Q: The target is a predicted SnoaL-like aldol condensation-catalyzing enzyme from Glycomyces.

Target sequence: MTTDKKQIIRTALAELFGSGGTDALEPYLKDDFTDRGPGIVASGKDEWLEAVRRIPAADMKIEIRLLLEDGDHVTMLSRRWLPWAGHWIAAADVWRFEGDRIAEHVEVFQPIPEDAAAPVPHSLMP

Starting minibinder: MKIRFNFQADLTKEELILFLKPIRKAFKELAEENEVVLFLYNIRTGRYVFLTVDEIEEYIKELEK

Predicted starting complex, target first:
Amino acid sequence: MTTDKKQIIRTALAELFGSGGTDALEPYLKDDFTDRGPGIVASGKDEWLEAVRRIPAADMKIEIRLLLEDGDHVTMLSRRWLPWAGHWIAAADVWRFEGDRIAEHVEVFQPIPEDAAAPVPHSLMP
Amino acid sequence: MKIRFNFQADLTKEELILFLKPIRKAFKELAEENEVVLFLYNIRTGRYVFLTVDEIEEYIKELEK
Repeated sequence: MTTDKKQIIRTALAELFGSGGTDALEPYLKDDFTDRGPGIVASGKDEWLEAVRRIPAADMKIEIRLLLEDGDHVTMLSRRWLPWAGHWIAAADVWRFEGDRIAEHVEVFQPIPEDAAAPVPHSLMP
Repeated sequence: MKIRFNFQADLTKEELILFLKPIRKAFKELAEENEVVLFLYNIRTGRYVFLTVDEIEEYIKELEK
């Protein structure tokens, strides 16, 4: 079976950061899907769907710098605009699939202090 | 170009392994044209690590012990 995991992720993110919707992603989440990250920590698909409603994703922006599929995993390096903070951050995300459904997502952020003297990358590539 | 990641995580050991294995491959791809280093602070354990791409695999093995 040939599942285009990267396209699932691209389509889901385009909806999420476009309208704030999750219709594209929802059928691909396992019922016991888990999410671990600074924005959402969820155990179960329903908990995640409720939590994402509290994120103003339609006001955020995402610039994908790398999207790599390797077996059952998709890895993303991106930068995100955070409207409540008024600046960009770097982020790394891993999604683990079981078959054609997403079982787990882990996200880490790079804190970017307002004073950019800290040794923190601002962007991966132009 | 020099790329330094200074990530914060709040991950269990198992979640950190899940993250590090595929991220190493992504960093290896970036390292073909860049100098790439990872600084990672895991809030759950209070541990900082500073790793080149080659050192990430060794760290994963340490976590798996």

A: All structures and outcomes here are model predictions, and none has been checked by experiment.

Q: What does Q8I do, in the binder's first strand?

A: It comes out ahead in the prediction and becomes the incumbent. Glutamine makes a backbone-to-backbone hydrogen bond with the target's F109 and rests against P111. Isoleucine keeps both and adds packing against F109. A branched, nonpolar side chain favors strands and probably suits this ring-lined patch.

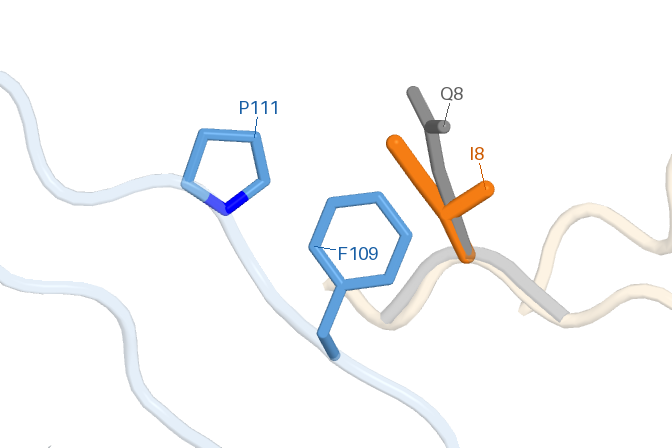
Q8I beside the target's F109 and P111, with the old side chain gray, the new one orange and target residues blue. These views use one predicted model apiece and draw its polar contacts as dashes; the description keeps to bonds found in a majority of the models.

Q: The next step is K25P/E29K/V37E. How does it fare?

A: The prediction puts it far behind. In the first helix, K25 gives up a salt bridge to the target's D70, and proline only grazes L68 and D70. K29 leans on the target's L66 and L68, whereas glutamate just brushed L68. Position 37 has no lasting contact either way. The binder's I23 gains the target's V94, but its L18 loses R96, E104 and V106, suggesting a shifted helix. No single edit can be blamed.

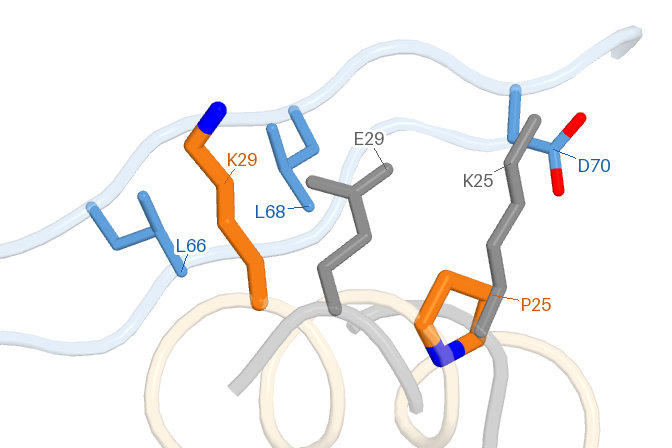
K25P and E29K with the target's L66, L68 and D70.

Q: And K25P alone?

A: That also comes out far behind. Proline lies against the target's L68 in place of the D70 salt bridge, while the backbone of the binder's P22 gains a hydrogen bond to the target's T75. The lost charge pair may matter, and a second proline so near P22 may strain the helix.

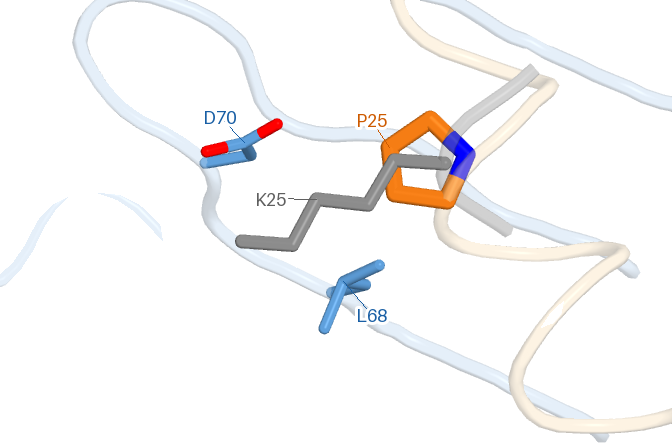
K25P with the target's L68 and D70.

Q: What about F39N, in the second strand?

A: It comes out about level, so the incumbent stays. Neither residue keeps up a contact with the target, which probably explains why such a large chemical change matters so little.

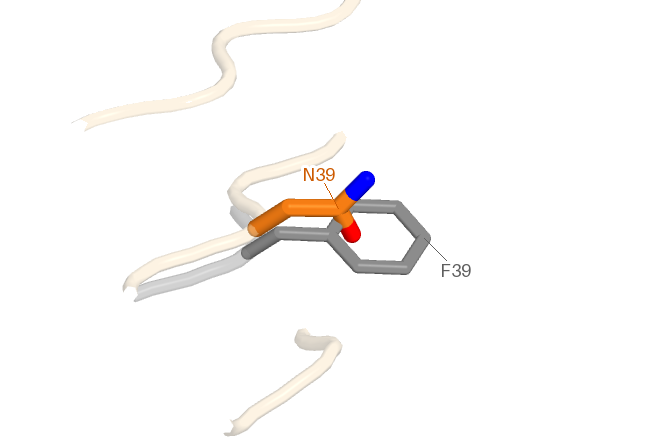
F39N, with no target residue near enough to be drawn.

Q: How does F19I compare, in the first helix?

A: It falls far behind, and the model cannot place the binder reliably. F19 covers the target's A92, V94, V106 and V108, a nonpolar patch on the strands. Isoleucine is hydrophobic too, but probably lacks the reach and breadth to fill that space.

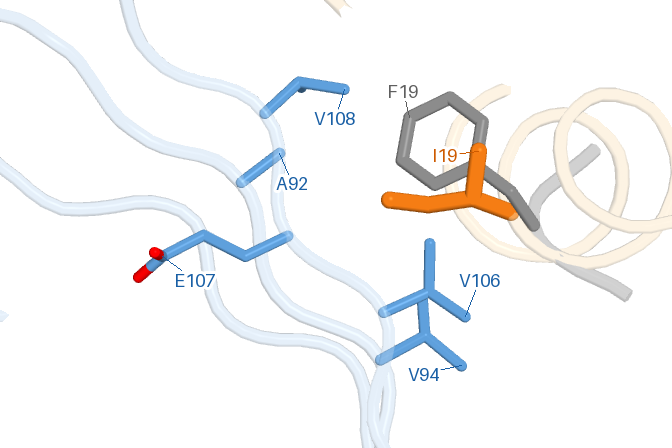
F19I with the target's A92, V94, V106, E107 and V108.

Q: What happens with I3Y?

A: This one comes out behind. Near the start of the first strand, isoleucine touches the target's P121, whereas tyrosine finds no regular partner. The bulky ring may fit poorly here, though the contacts alone don't establish that.

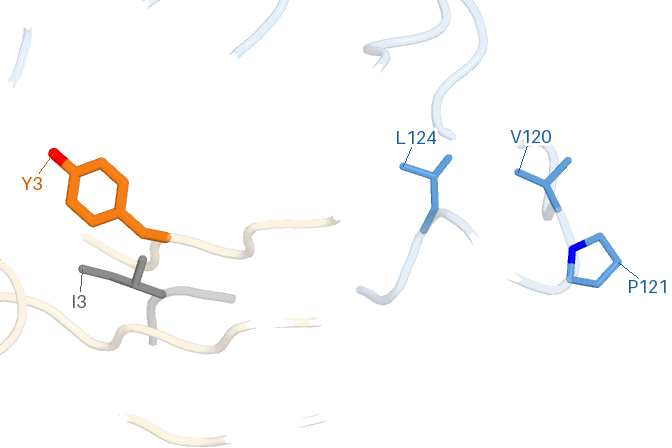
I3Y with the target's V120, P121 and L124.

Q: Where does I8E/L18E/P22H land?

A: Far behind, with no dependable binding position. In the incumbent, I8 lies along the target's F109 and P111, L18 meets R96, E104 and V106, and P22 sits against H73 and V94. The glutamates put charge where nonpolar side chains were, possibly repelling the target's E104, and histidine adds bulk. Any of these could be responsible.

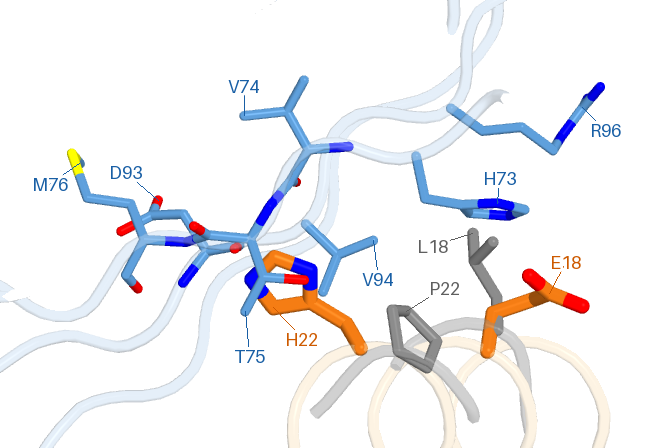
L18E and P22H overlaid on the incumbent's pose, with the target's H73, V74, T75, M76, D93, V94 and R96.

Q: And I3V/F5M/F7V, all in the first strand?

A: The trio comes out far behind, and its placement is uncertain. Beforehand, I3 touches the target's P121, F5 meets L77 and L124, and F7 spans A92, V108, F109 and Q110. The replacements are all nonpolar but smaller or slimmer, so together they probably leave the interface underfilled.

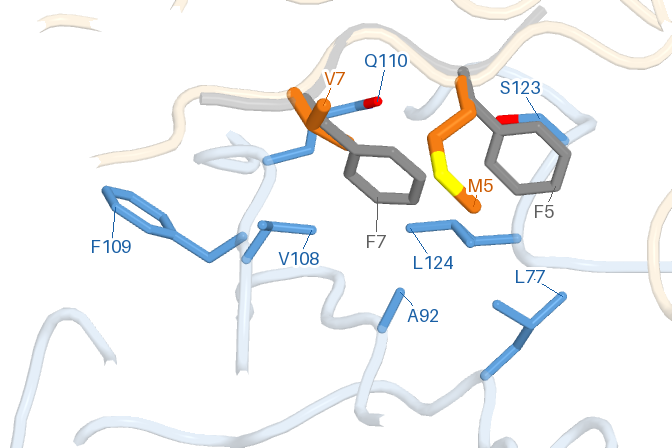
F7V and F5M with the target's L77, A92, V108, F109, Q110, S123 and L124.

Q: What does M1D do at the binder's N-terminus?

A: It comes out behind in the prediction. Methionine rests on the target's P121 and S123, while aspartate holds no contact, although the binder's F7 picks up the target's A91. A short, charged side chain probably prefers water to the proline ring.

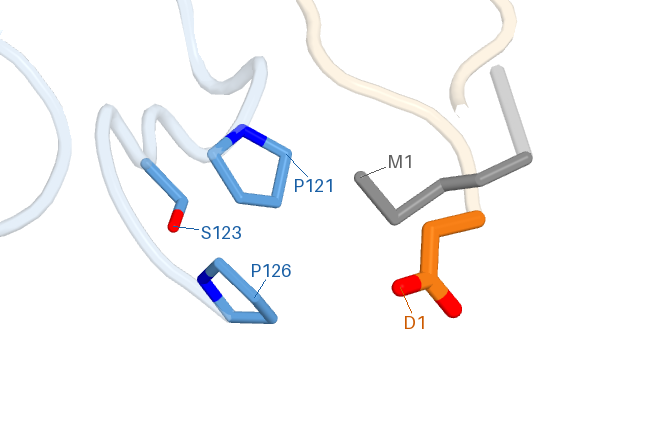
M1D with the target's P121, S123 and P126.

Q: Position 8 again: how does I8R do?

A: It ends up far behind, without a trustworthy pose. Isoleucine combines backbone pairing to the target's F109 with packing against F109 and P111. Long, charged arginine may be unable to settle there. Uncharged glutamine holds that backbone bond, so the position tolerates some polarity.

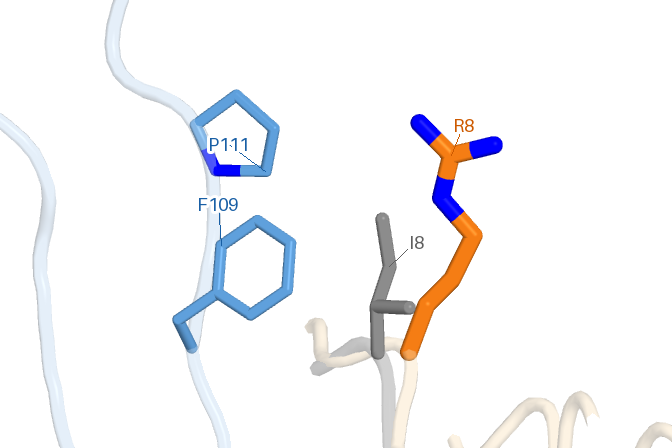
I8R overlaid on the incumbent's pose, with the target's F109 and P111.

Q: What comes of D10V/E15R/K25E?

A: The prediction leaves it far behind and cannot settle how it sits. The binder's loop residue D10 only skims the target's R36, but E15 forms a salt bridge with R36 and touches V106, and K25 pairs with D70. The reversals would turn both attractions into repulsions, a plausible cause, though no edit is isolated.

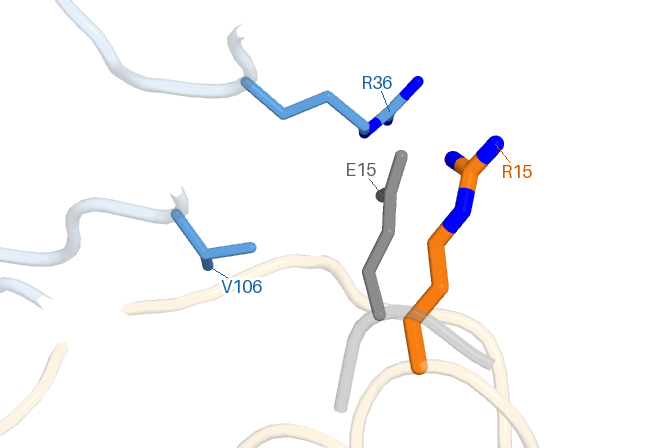
E15R with the target's R36 and V106.

Q: How about P22N?

A: Asparagine comes out far behind, with the binder's position unresolved. Proline fits against the target's H73 and V94, where the helix lies over the strands. A polar amide may be hard to accommodate in that space.

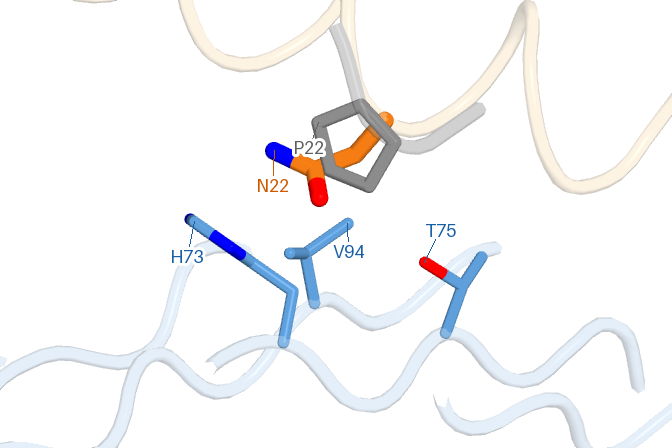
P22N with the target's H73, T75 and V94.

Q: And its neighbor, with I23V?

A: That comes out behind. Isoleucine presses against the target's T75, while the shorter valine only brushes T75 and V94. The binder's L18 also loses the target's V106, so trimming the side chain seems to loosen the helix's fit.

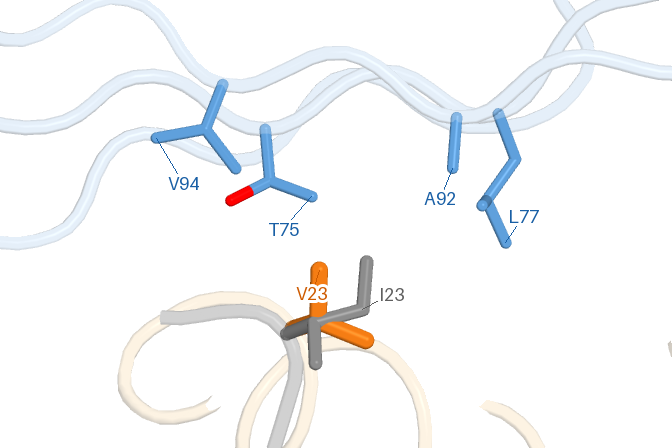
I23V with the target's T75, L77, A92 and V94.

Q: What does P22G do?

A: It comes out ahead and takes over as the incumbent. Proline's contacts with the target's H73 and V94 give way to a backbone hydrogen bond from glycine to T75. The binder's L18 gains the target's V94, K25 gains L68 and A26 gains L66, although the K25 salt bridge to D70 disappears.

Having no side chain may let the helix settle closer, which would fit asparagine's result. The hydrogen bond is unlikely to be the whole reason, since K25P alone also produces one and falls far behind.

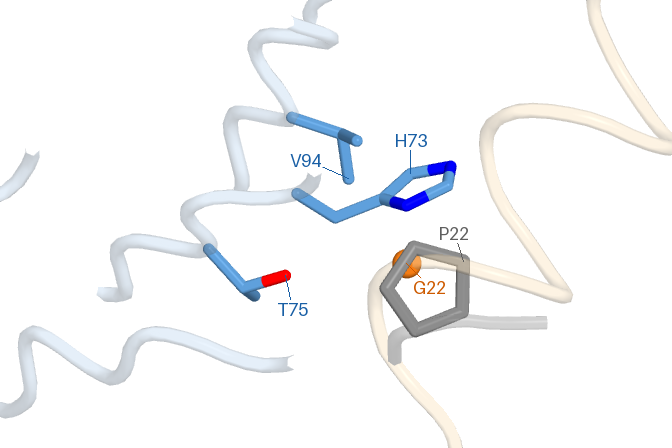
P22G with the target's H73, T75 and V94.

Q: On that background, how does I3T/F5R/L30I fare?

A: It drops far behind, and no reliable pose emerges. In the incumbent, I3 touches the target's P121, F5 lies against L77, and the helix's L30 lightly meets L66, L77 and P121. Arginine's charge beside the target's L77 is a reasonable suspect, but the edits can't be separated.

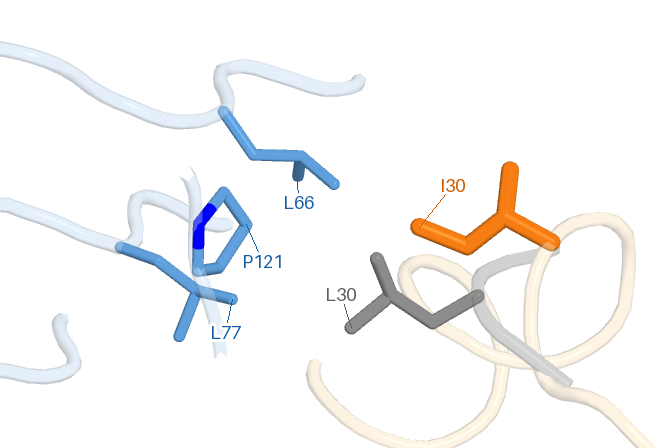
L30I overlaid on the incumbent's pose, with the target's L66, L77 and P121.

Q: What about F5N by itself?

A: It too comes out far behind, with no clear placement. Phenylalanine gives the target's L77 a broad nonpolar partner, which small, polar asparagine cannot supply. The ring probably helps anchor the strand, consistent with both combinations that replace it.

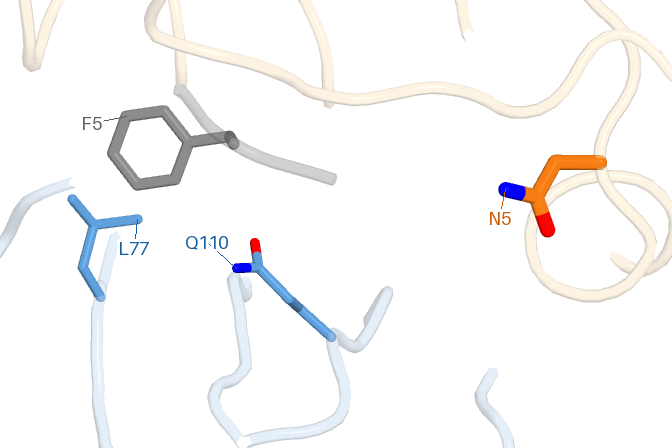
F5N overlaid on the incumbent's pose, with the target's L77 and Q110.

Q: And E29R, further along the helix?

A: The prediction puts it far behind and leaves the pose in doubt. Glutamate rests against the target's L68, with no salt bridge to lose. That contact doesn't explain so large a drop.

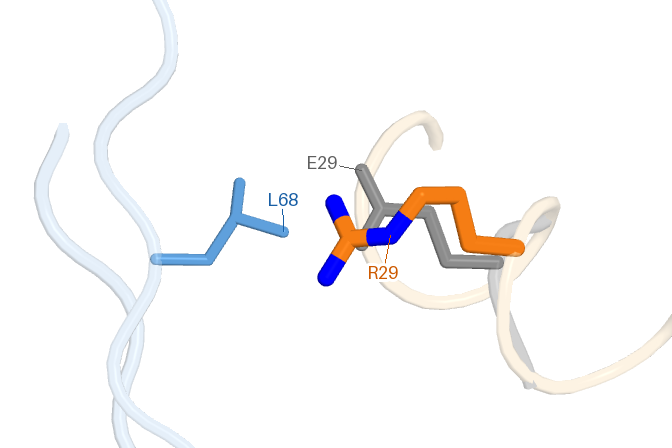
E29R overlaid on the incumbent's pose, with the target's L68.

Q: How does I3M compare?

A: It comes out roughly even, and the incumbent is kept. Methionine lets go of the target's P121 and finds no steady replacement. That contact thus looks dispensable here, so the earlier result with tyrosine may owe more to its shape.

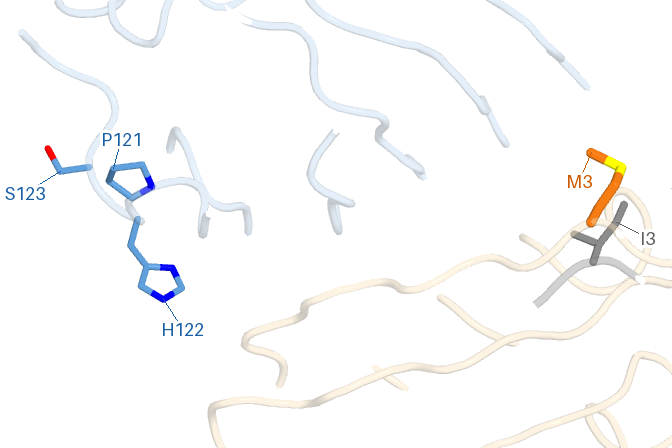
I3M with the target's P121, H122 and S123.

Q: What is the outcome for I3L/K25P/K65R?

A: This set comes out ahead in the prediction and becomes the incumbent. L3 drops isoleucine's contact with the target's P121, P25 meets L68 and D70 as lysine did, and position 65, at the C-terminus, has no lasting contact before or after. The binder's A26 moves from the target's L66 to T75, which its I23 releases.

No single edit can take the credit, and the contacts don't clearly explain the gain. Still, K25P is now tolerated, perhaps because P22G has already removed both the nearby proline and the salt bridge.

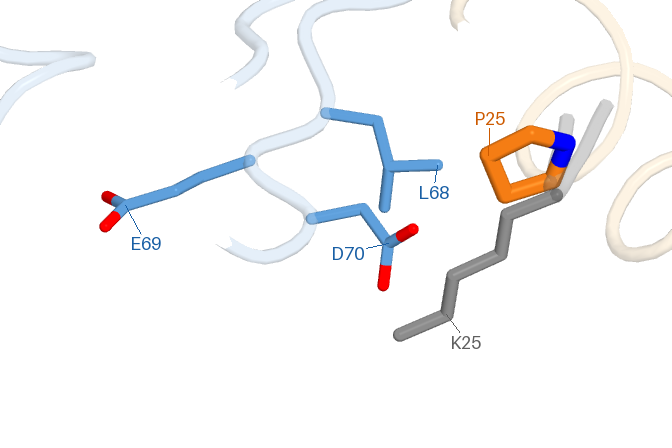
K25P with the target's L68, E69 and D70.

Q: Which design is best overall?

A: The one carrying I3L/Q8I/P22G/K25P/K65R. It comes out far ahead of the start, with a confidently predicted interface.

Its sequence: MKLRFNFIADLTKEELILFLKGIRPAFKELAEENEVVLFLYNIRTGRYVFLTVDEIEEYIKELER

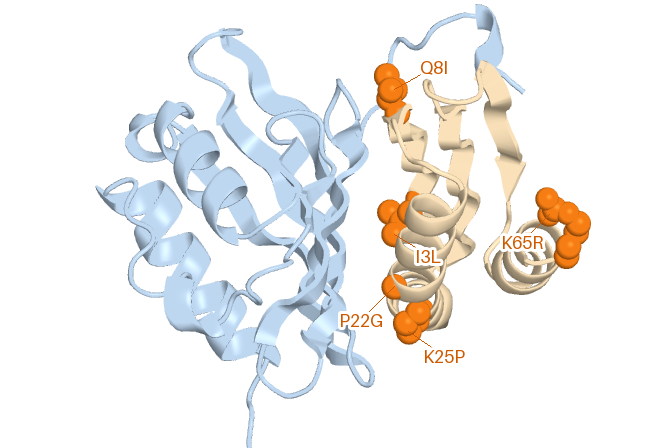
The whole final complex, with the target pale blue, the binder pale orange and side chains that differ from the start as orange spheres.

Q: What does this target want from a binder?

A: The predictions favor a strand and a helix that together cover its nonpolar strand surface. On the binder's strand, they favor phenylalanine at 5, against the target's L77, and isoleucine at 8, with its backbone paired to F109. F7 spans the target's A92 and V108 through Q110, though it is never changed alone.

On the helix, they favor phenylalanine at 19, over the target's A92, V94, V106 and V108, glycine at 22 beside T75, and isoleucine over valine at 23. The best design also keeps L18 against the target's V94 and V106, and E15 paired with R36, though neither is tested singly. Its salt bridge to D70 is gone, so that pairing appears optional.

The predictions argue against shrinking F5 or F19, and against aspartate at 1, tyrosine at 3, arginine at 8 or 29, and asparagine at 22. Proline at 25 depends on context: it comes out far behind alongside P22, yet belongs to the best design alongside G22.